# Designing a minibinder against mitochondrial thioredoxin

The target is mitochondrial thioredoxin: MAQRLALRRLLALGRRPLPLGPRPLASQGLPGRAFGSSAIRGSAFNVQDGGDFQERVVNSPKPVVVDFHAQWCGPCKILGPRLEKMVAKQDGKVVMAKVDIDDHTDLAIEYEVSAVPTVLAMKNGDVVDKFVGIKDEDQLEAFLKKLIGA

The starting binder has 79 residues: QEYRATLVYYGDGKLYTVLEDEDGELHLFLDGREQPYPSDINSTILLRIDPSESDESILERVRRAAEENPNALIRLLPQ

Structure prediction before any mutation:
């Protein structure tokens, strides 16, 4: 079957990322957008490792929305900034943790993330709500207010 | 134009290739010819593939995932 043969060849090619024009490494270990450090922006941060996740998400005194995403995920590029904007409007009552599933495969497996974007609502170390895919601002506002209890 | 490929789309019984250009924009291809990109893609499913898995098994898993999630792309990942 031509589709089956084409699929095999695409799998072989896609296993090794090809260089695209200017490499993201041209950001010299500092991405041109959200950096993977714990750099503080008040309401959102990139998870650095499992210990960072334990401390800043699981043990957080505030509710946390966890955005599982990937650099190759088109819908993630729409949801991420939108969710971050909506979180910023909540007066620090909720924190956004961003998890790149390619950097944190262990977390993606642990929380059974089978699609991106996946957003978990976490409170007191427990997952209390979840959605997959893009949501609009009204849906995100409702999601956040439910999590916060407003 | 250079592309990276590990994404597929399955719709209307056809398997499309999804390629990313230098600017990070996604393009849909069928039989080497670019097609209109689906306007309602909402998520990407992660399909983890064992290297020993047959092509027929992979295709059936792709078809099933697409039937359950018609507005999704599928990312094929090694286990």
């Amino acid at each position: 079957m031509a589709q089956r043969l084409a699929l095999r060849r695409l799998l072989a090619l896609g296993r090794r990322p090809l260089p695209l024009g200017p490499r993201p490494l041209a950001s010299q270990g500092l991405p041109g957008r959200a950096f993977g450090s714990s750099a503080i922006r008040g309401s959102a941060f990139n998870v650095q490792d499992g210990g960072d996740f334990q401390e800043r998400v699981v043990n957080s005194p505030k509710p946390v929305v966890v955005d599982f995403h990937a650099q190759w995920c088109g819908p993630c590029k729409i949801l991420g900034p939108r969710l971050e904007k909506m979180v910023a409007k909540q007066d620090g009552k909720v924190v956004m943790a961003k998890v790149d599933i390619d950097d944190h495969t262990d977390l993606a497996i642990e929380y059974e993330v089978s699609a991106v974007p996946t957003v978990l609502a976490m409170k007191n170390g427990d997952v209390v709500d979840k959605f997959v895919g893009i949501k609009d601002e009204d849906q995100l506002e409702a999601f956040l207010k439910k999590l916060i209890g407003a | 134009q250079e592309y990276r490929a590990t994404l597929v789309y399955y719709g209307d019984g056809k398997l499309y290739t999804v390629l990313e250009d230098e600017d990070g924009e996604l393009h849909l291809f069928l039989d080497g010819r670019e097609q209109p990109y689906p306007s309602d893609i909402n998520s990407t499913i992660l399909l983890r593939i064992d290297p020993s898995e047959s092509d027929e098994s992979i295709l059936e898993r792709v078809r099933r995932a697409a039937e359950e999630n018609p507005n999704a792309l599928i990312r094929l990942l090694p286990q």

The site combines the target's leucine- and arginine-rich N-terminal helix with a surface formed by W72, S114 to V116, G133 and I134. The binder's fourth strand pairs with the backbone of target S114 and V116, while its helix forms salt bridges to target R4 and R8.

Every structure here is modelled, and every binding outcome is a prediction from that model, not a measurement. Each trial mutates the baseline, the best design so far. Residues belong to the binder unless marked as the target's.

## Strand 4 and its flanking loops

Which way does A5P shift affinity in the combination A5->P + L7->A + N42->R + L46->Q? Beforehand, A5 grazes target G14, L7 has no steady partner, N42 hydrogen-bonds to target I134, and L46 lies against target W72, I101, S114 and A115. Predicted affinity falls sharply. P5 reaches target L10 and L13, but Q46 loses target I101 and A115, and R42 sits near target K135. Lost hydrophobic packing and charge repulsion are both plausible causes.

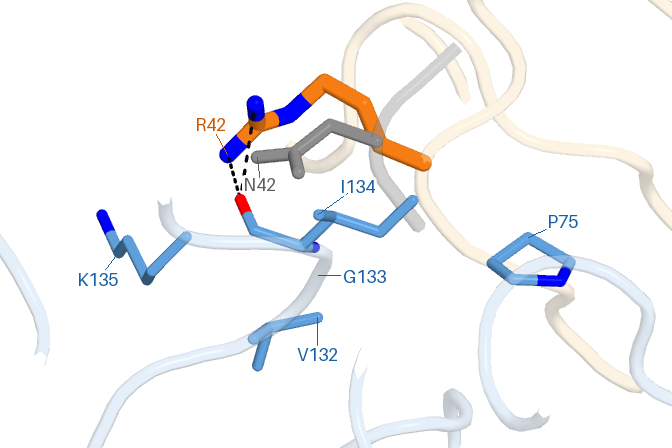
N42->R near target I134 and K135, with the old side chain gray, the new one orange and target residues blue. Here and below, any dashes link polar atoms that lie close in one sampled model; the text goes by what most predictions agree on, which may be fewer bonds.

Does L15->A + R48->Y favour binding or disfavour it? L15 rests on target L7, and R48 brushes target T105. The model disfavours it. Y48 gains target A108, I109 and V113, but the binder shifts, A15 loses target L7, and N42 stops packing against target I134. The losses may outweigh the new patch.

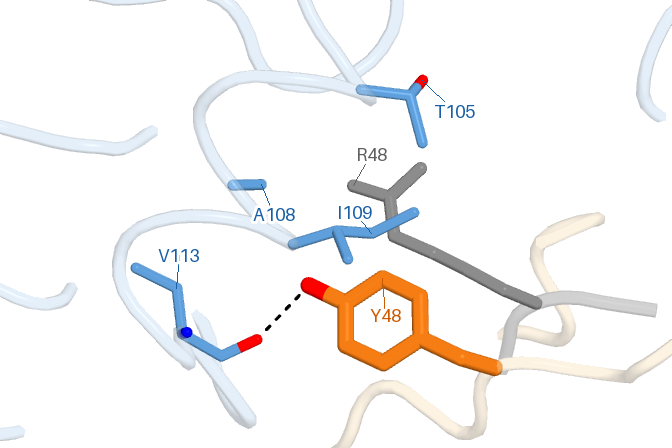
R48->Y with target T105, A108, I109 and V113.

How should R48->H + P51->F rank against the baseline, given that R48 only skims target T105 and P51 has no steady partner? Below it in predicted binding. F51 finds target L11, but H48 has no lasting contact and L46 slips off target A115. That slip, or losing a proline that stiffens the loop, could be responsible.

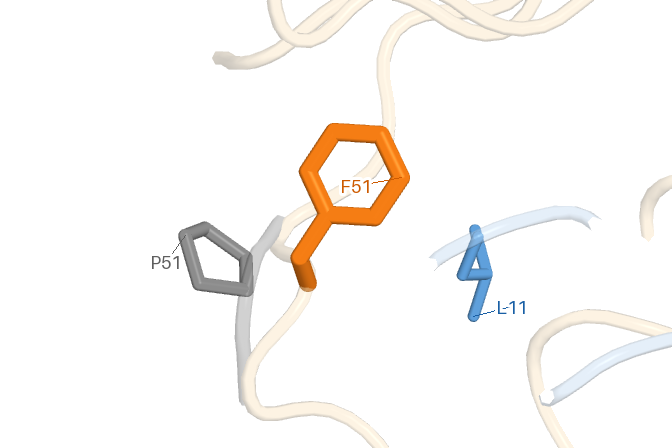
P51->F with target L11.

## Around target W72

Suppose we swap in E2->S + Y9->R + T17->V + T44->V: is that an upgrade? E2 and Y9 have no steady contacts, T17 meets target L10, and T44 lies against target W72 while pairing with target V116. Yes, a predicted upgrade, and all four mutations enter the baseline. V17 leaves target L10, V44 adds target C73, and the shifted binder brings I41 onto target P75. Valine keeps threonine's branched shape without the hydroxyl, which may suit this nonpolar spot, though its contribution is not isolated.

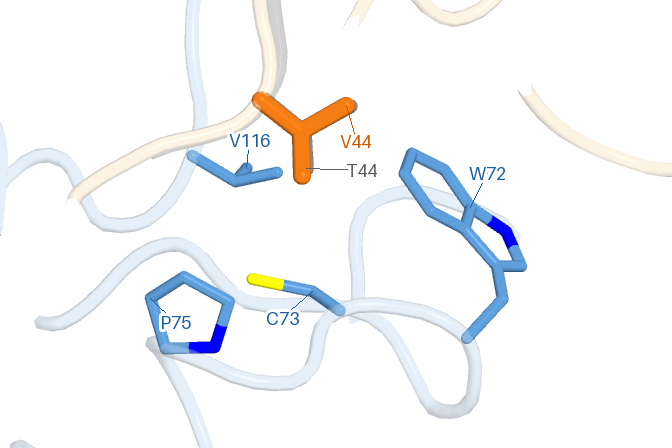
T44->V with target W72, C73, P75 and V116.

Would R4->I + V44->M + E56->K + L59->M outcompete this baseline? R4 touches target L18, V44 meets target W72 and C73, and E56 and L59 graze the target helix. No, it is expected to lose badly. I4 moves to target G14, and M44 adds contacts with target P75 and V116. Methionine may fit the strand less well than valine, and K56 brings positive charge to a face opposite target arginines.

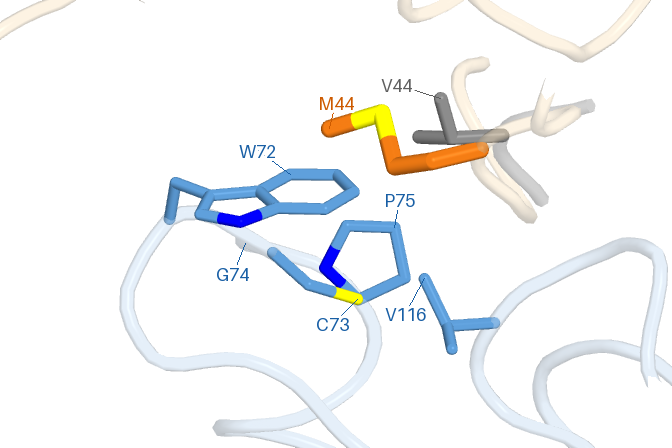
V44->M with target W72, C73, P75 and V116.

Can we order N42->Q + S43->K + L46->F + L76->F without worrying about binding? N42 bonds to target I134, S43 skims target V132 and its surroundings, L46 sits between target W72 and A115, and L76 touches target L11. No, predicted binding drops. Both phenylalanines gain contacts and K43 meets target V132, but Q42 loses its packing and the side-chain hydrogen bond to target I134. Asparagine's shorter reach may matter here.

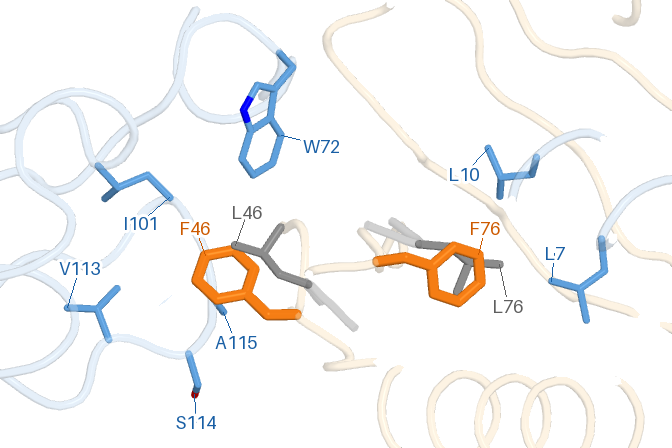
L46->F + L76->F with target L7, L10, W72, I101 and V113 to A115.

Which way does G24->E + S43->L + V44->S + D55->E move affinity? G24 grazes target K77, S43 makes only light contacts, V44 meets target W72 and C73, and D55 pairs with target R8. Downward, in the model. E55 keeps the salt bridge, but S44 loses target C73 and L46 loses target A115. Serine may be too small and polar for position 44.

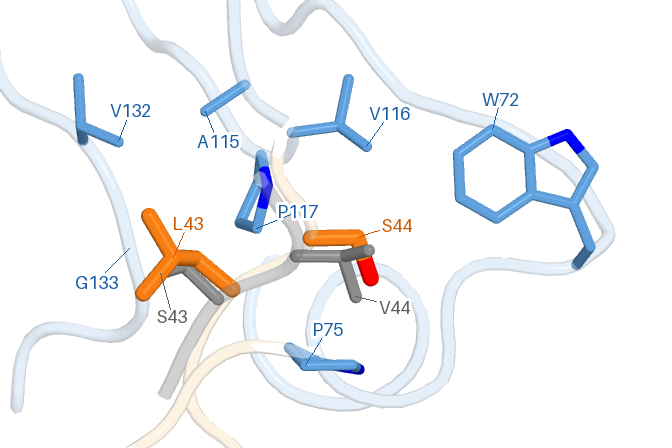
V44->S + S43->L with target W72, P75, V116 and V132.

## The rim of the interface

Does R4->Q + L26->S help or hurt, when R4 leans on target L18 and L26 just reaches target W72? Neither, the prediction suggests, and the baseline stays. Q4 brushes target G14 and R16 to L18, while S26 has no steady partner. These peripheral contacts seem dispensable.

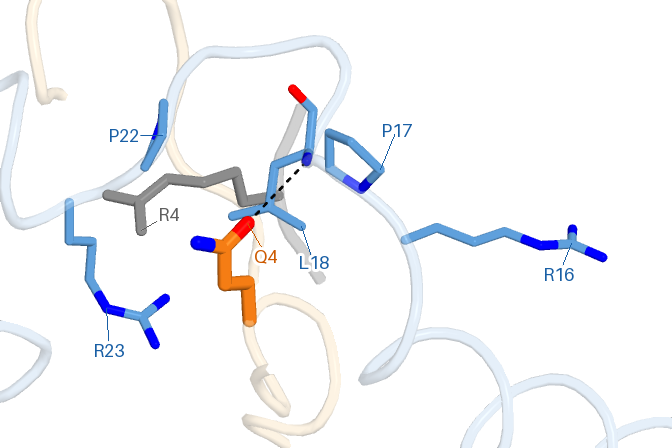
R4->Q near target R16, P17 and L18, with the old binder laid onto the new pose.

Where does L15->Y + L26->F + I41->M + P78->M rank? L15 now touches target Q3, L26 grazes target W72, I41 rests on target P75, and P78 has no steady partner. Far below the baseline in predicted binding. Y15 loses its contact, F26 settles against target W72, and M41 keeps target P75. These modest changes do not explain so large a fall.

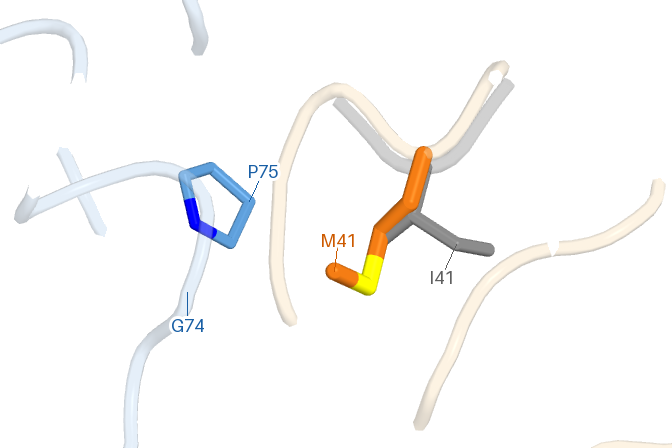
I41->M with target G74 and P75, with the old binder laid onto the new pose.

Would Y10->F + G24->E + S43->E + E56->M be an upgrade? The old residues lightly touch target Q3, K77, V132 and R4, respectively. No, a predicted downgrade. E43 and M56 press closer to target V132 and R4, so the contacts offer little explanation. Placing a charge at 43 among nonpolar neighbours is one possible cost.

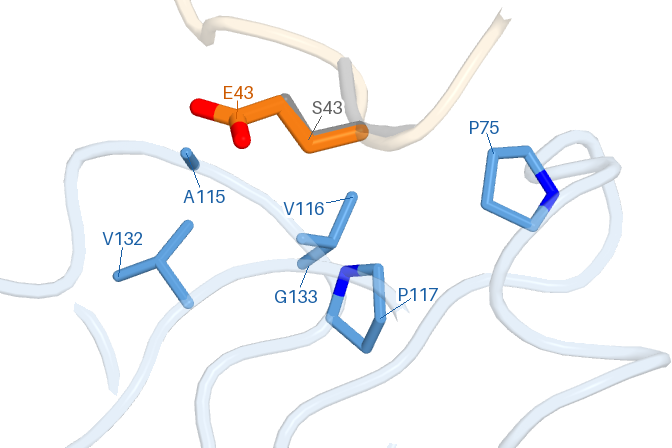
S43->E with target P75, V116, P117 and V132.

## Position 46 and the binder helix

Could S43->W + L46->Q + I58->M + P78->D outcompete the baseline? S43 skims target V132, L46 spans target W72, I101 and A115, I58 meets target L7, and P78 has no steady partner. No, it is predicted to lose by a wide margin. Q46 again gives up target I101 and A115, and N42 loses its side-chain bond to target I134. A new salt bridge from R75 to target D102 apparently cannot compensate.

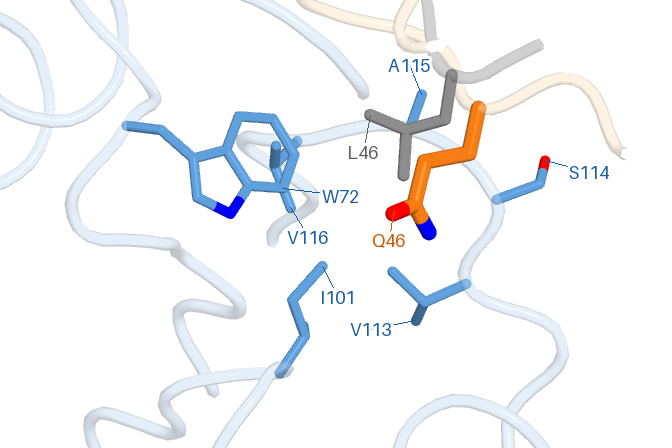
L46->Q with target W72, I101 and V113 to V116.

Is I45->E + L46->R + I49->V + L76->E safe to order? I45 brushes target S114 and A115, L46 occupies its hydrophobic patch, I49 has no steady partner, and L76 touches target L11. No, predicted binding falls steeply. The model cannot place this binder reliably, so its contacts are unknown. Replacing hydrophobic residues with charges may disrupt the interface, the fold or both.

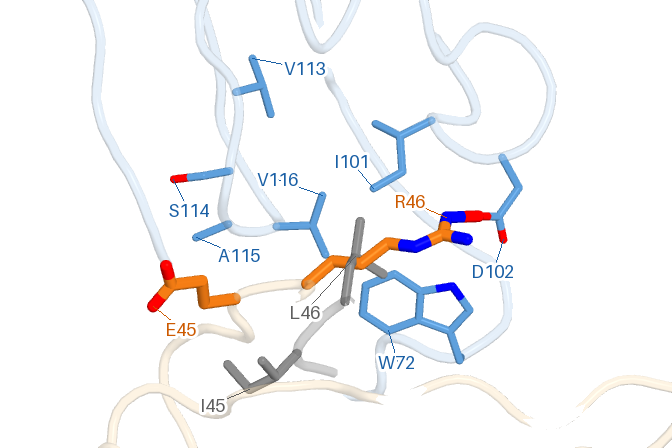
L46->R + I45->E with target W72, I101, D102 and V113 to V116.

In which direction does Y10->S + I45->S + D55->N + I58->V push affinity? Y10 and I45 make glancing contacts, D55 pairs with target R8, and I58 lies against target L7. Steeply downward, by prediction. N55 and V58 both lose the target helix, and I41 leaves target P75. Removing the charge and shortening the hydrophobic side chain probably loosen the hold on that helix.

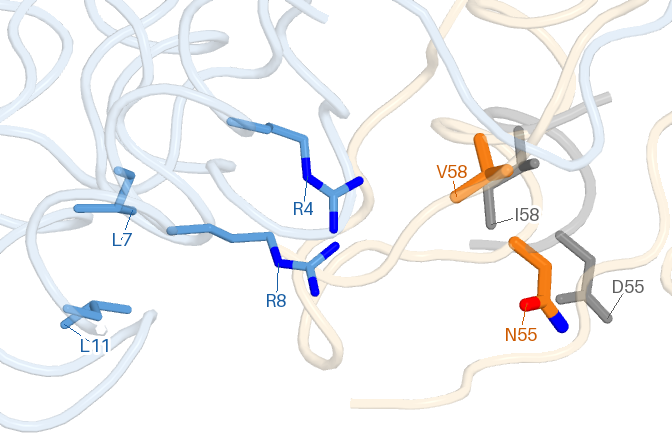
D55->N + I58->V with target R4, L7, R8 and L11.

Does L26->H + D55->P + R75->N + P78->D favour binding? L26 and R75 border target W72, D55 pairs with target R8, and P78 has no steady partner. The model strongly disfavours it. N75 still meets target W72, but the salt bridge and the I41 contact vanish. As with asparagine, proline at 55 offers the target arginine no countercharge, a likely part of the loss.

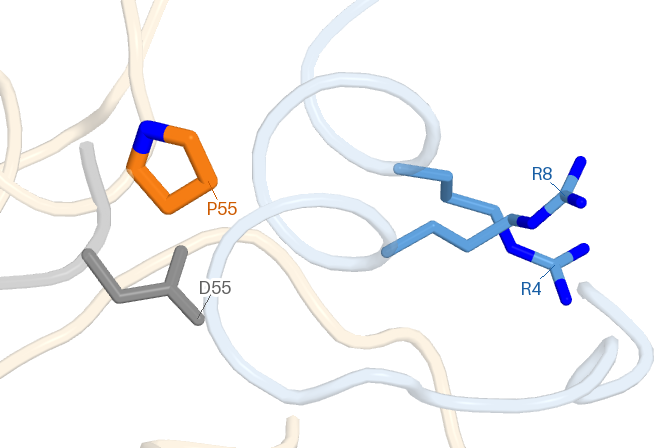
D55->P with target R4 and R8.

## Strands 4 and 1

How does S43->G + V44->S compare with the baseline? S43 skims target V132 and G133, among others, and V44 meets target W72 and C73. It ranks far lower in predicted binding. The backbone bond to target V116 survives, but S44 again loses target C73. Glycine may compound this by making the strand more flexible.

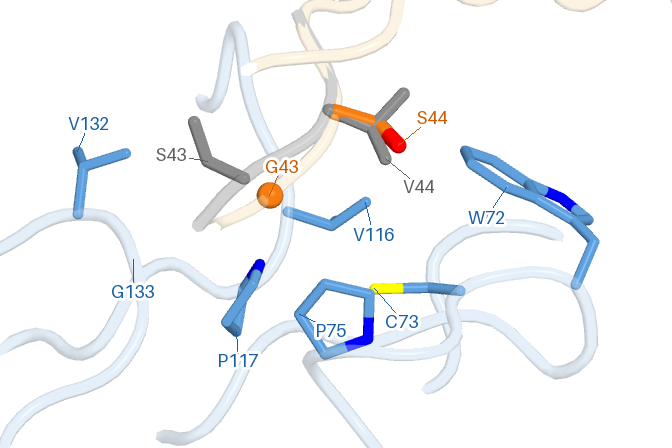
V44->S + S43->G with target W72, C73, V116 and V132.

Suppose we try S43->L + L76->F: do we gain anything over the light contacts of S43 and the contact of L76 with target L11? No, predicted binding is about even, and the baseline stays. L43 settles against target V132, and F76 adds target L7. Both seem tolerated, which points to their companion mutations in the earlier losses.

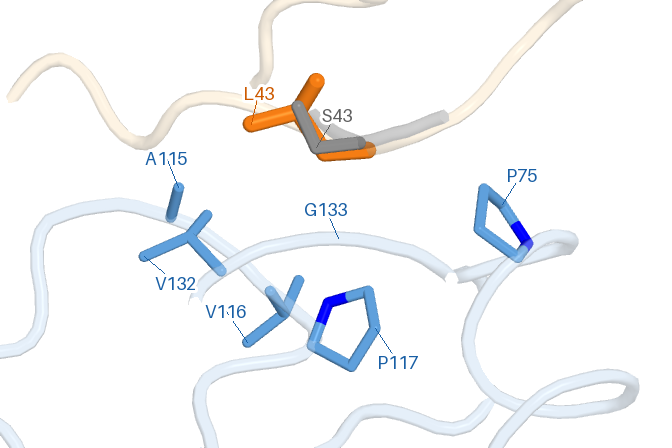
S43->L with target P75, V116, P117 and V132.

Would A5->P + T6->V outcompete the baseline, where both old residues only graze target L10? Yes, the model expects it would, and both are kept. P5 nestles against target R9, L10 and L13, while V6 stays in light contact. As the binder shifts, L46 gains target V113 and R48 gains target I109. Proline's ring may suit the leucine-rich helix, though the pair shares the credit. Its presence here suggests that other mutations drove the first trial's loss.

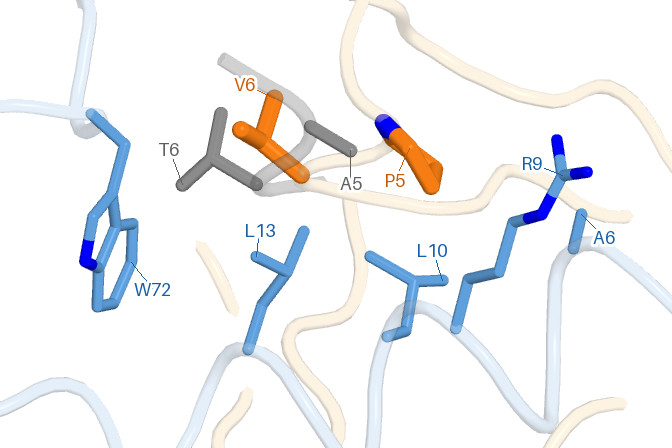
A5->P + T6->V with target R9, L10, L13 and W72.

## What the target wants

The best design carries E2->S + A5->P + T6->V + Y9->R + T17->V + T44->V. It has a confidently modelled interface and is predicted to bind far better than the start.

Its sequence is: QSYRPVLVRYGDGKLYVVLEDEDGELHLFLDGREQPYPSDINSVILLRIDPSESDESILERVRRAAEENPNALIRLLPQ

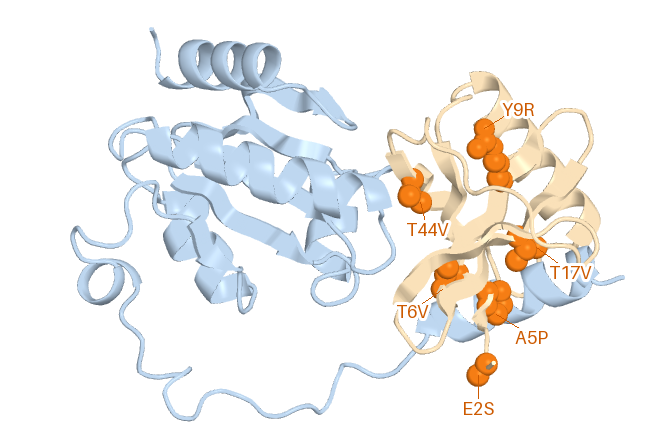
The final complex, with the target pale blue, the binder pale orange and side chains that differ from the start as orange spheres.

The predictions favor a fourth strand paired with the backbone of target S114 and V116. Position 44 suits a compact, branched hydrophobe against target W72 and C73, and position 46 suits leucine against target W72, I101 and A115. Just before that strand, I41 covers target P75 and asparagine at 42 bonds to target I134.

Along the target helix, they favor an acid at 55 for target R8 and nonpolar side chains at 5, 15, 58 and 76 for the target's leucines.

They argue against polar or charged residues at 46, serine or methionine at 44, longer side chains at 42, glycine at 43 and loss of the charge at 55. These preferences are inferred from combined mutations, and added contacts alone often fail to improve predicted binding.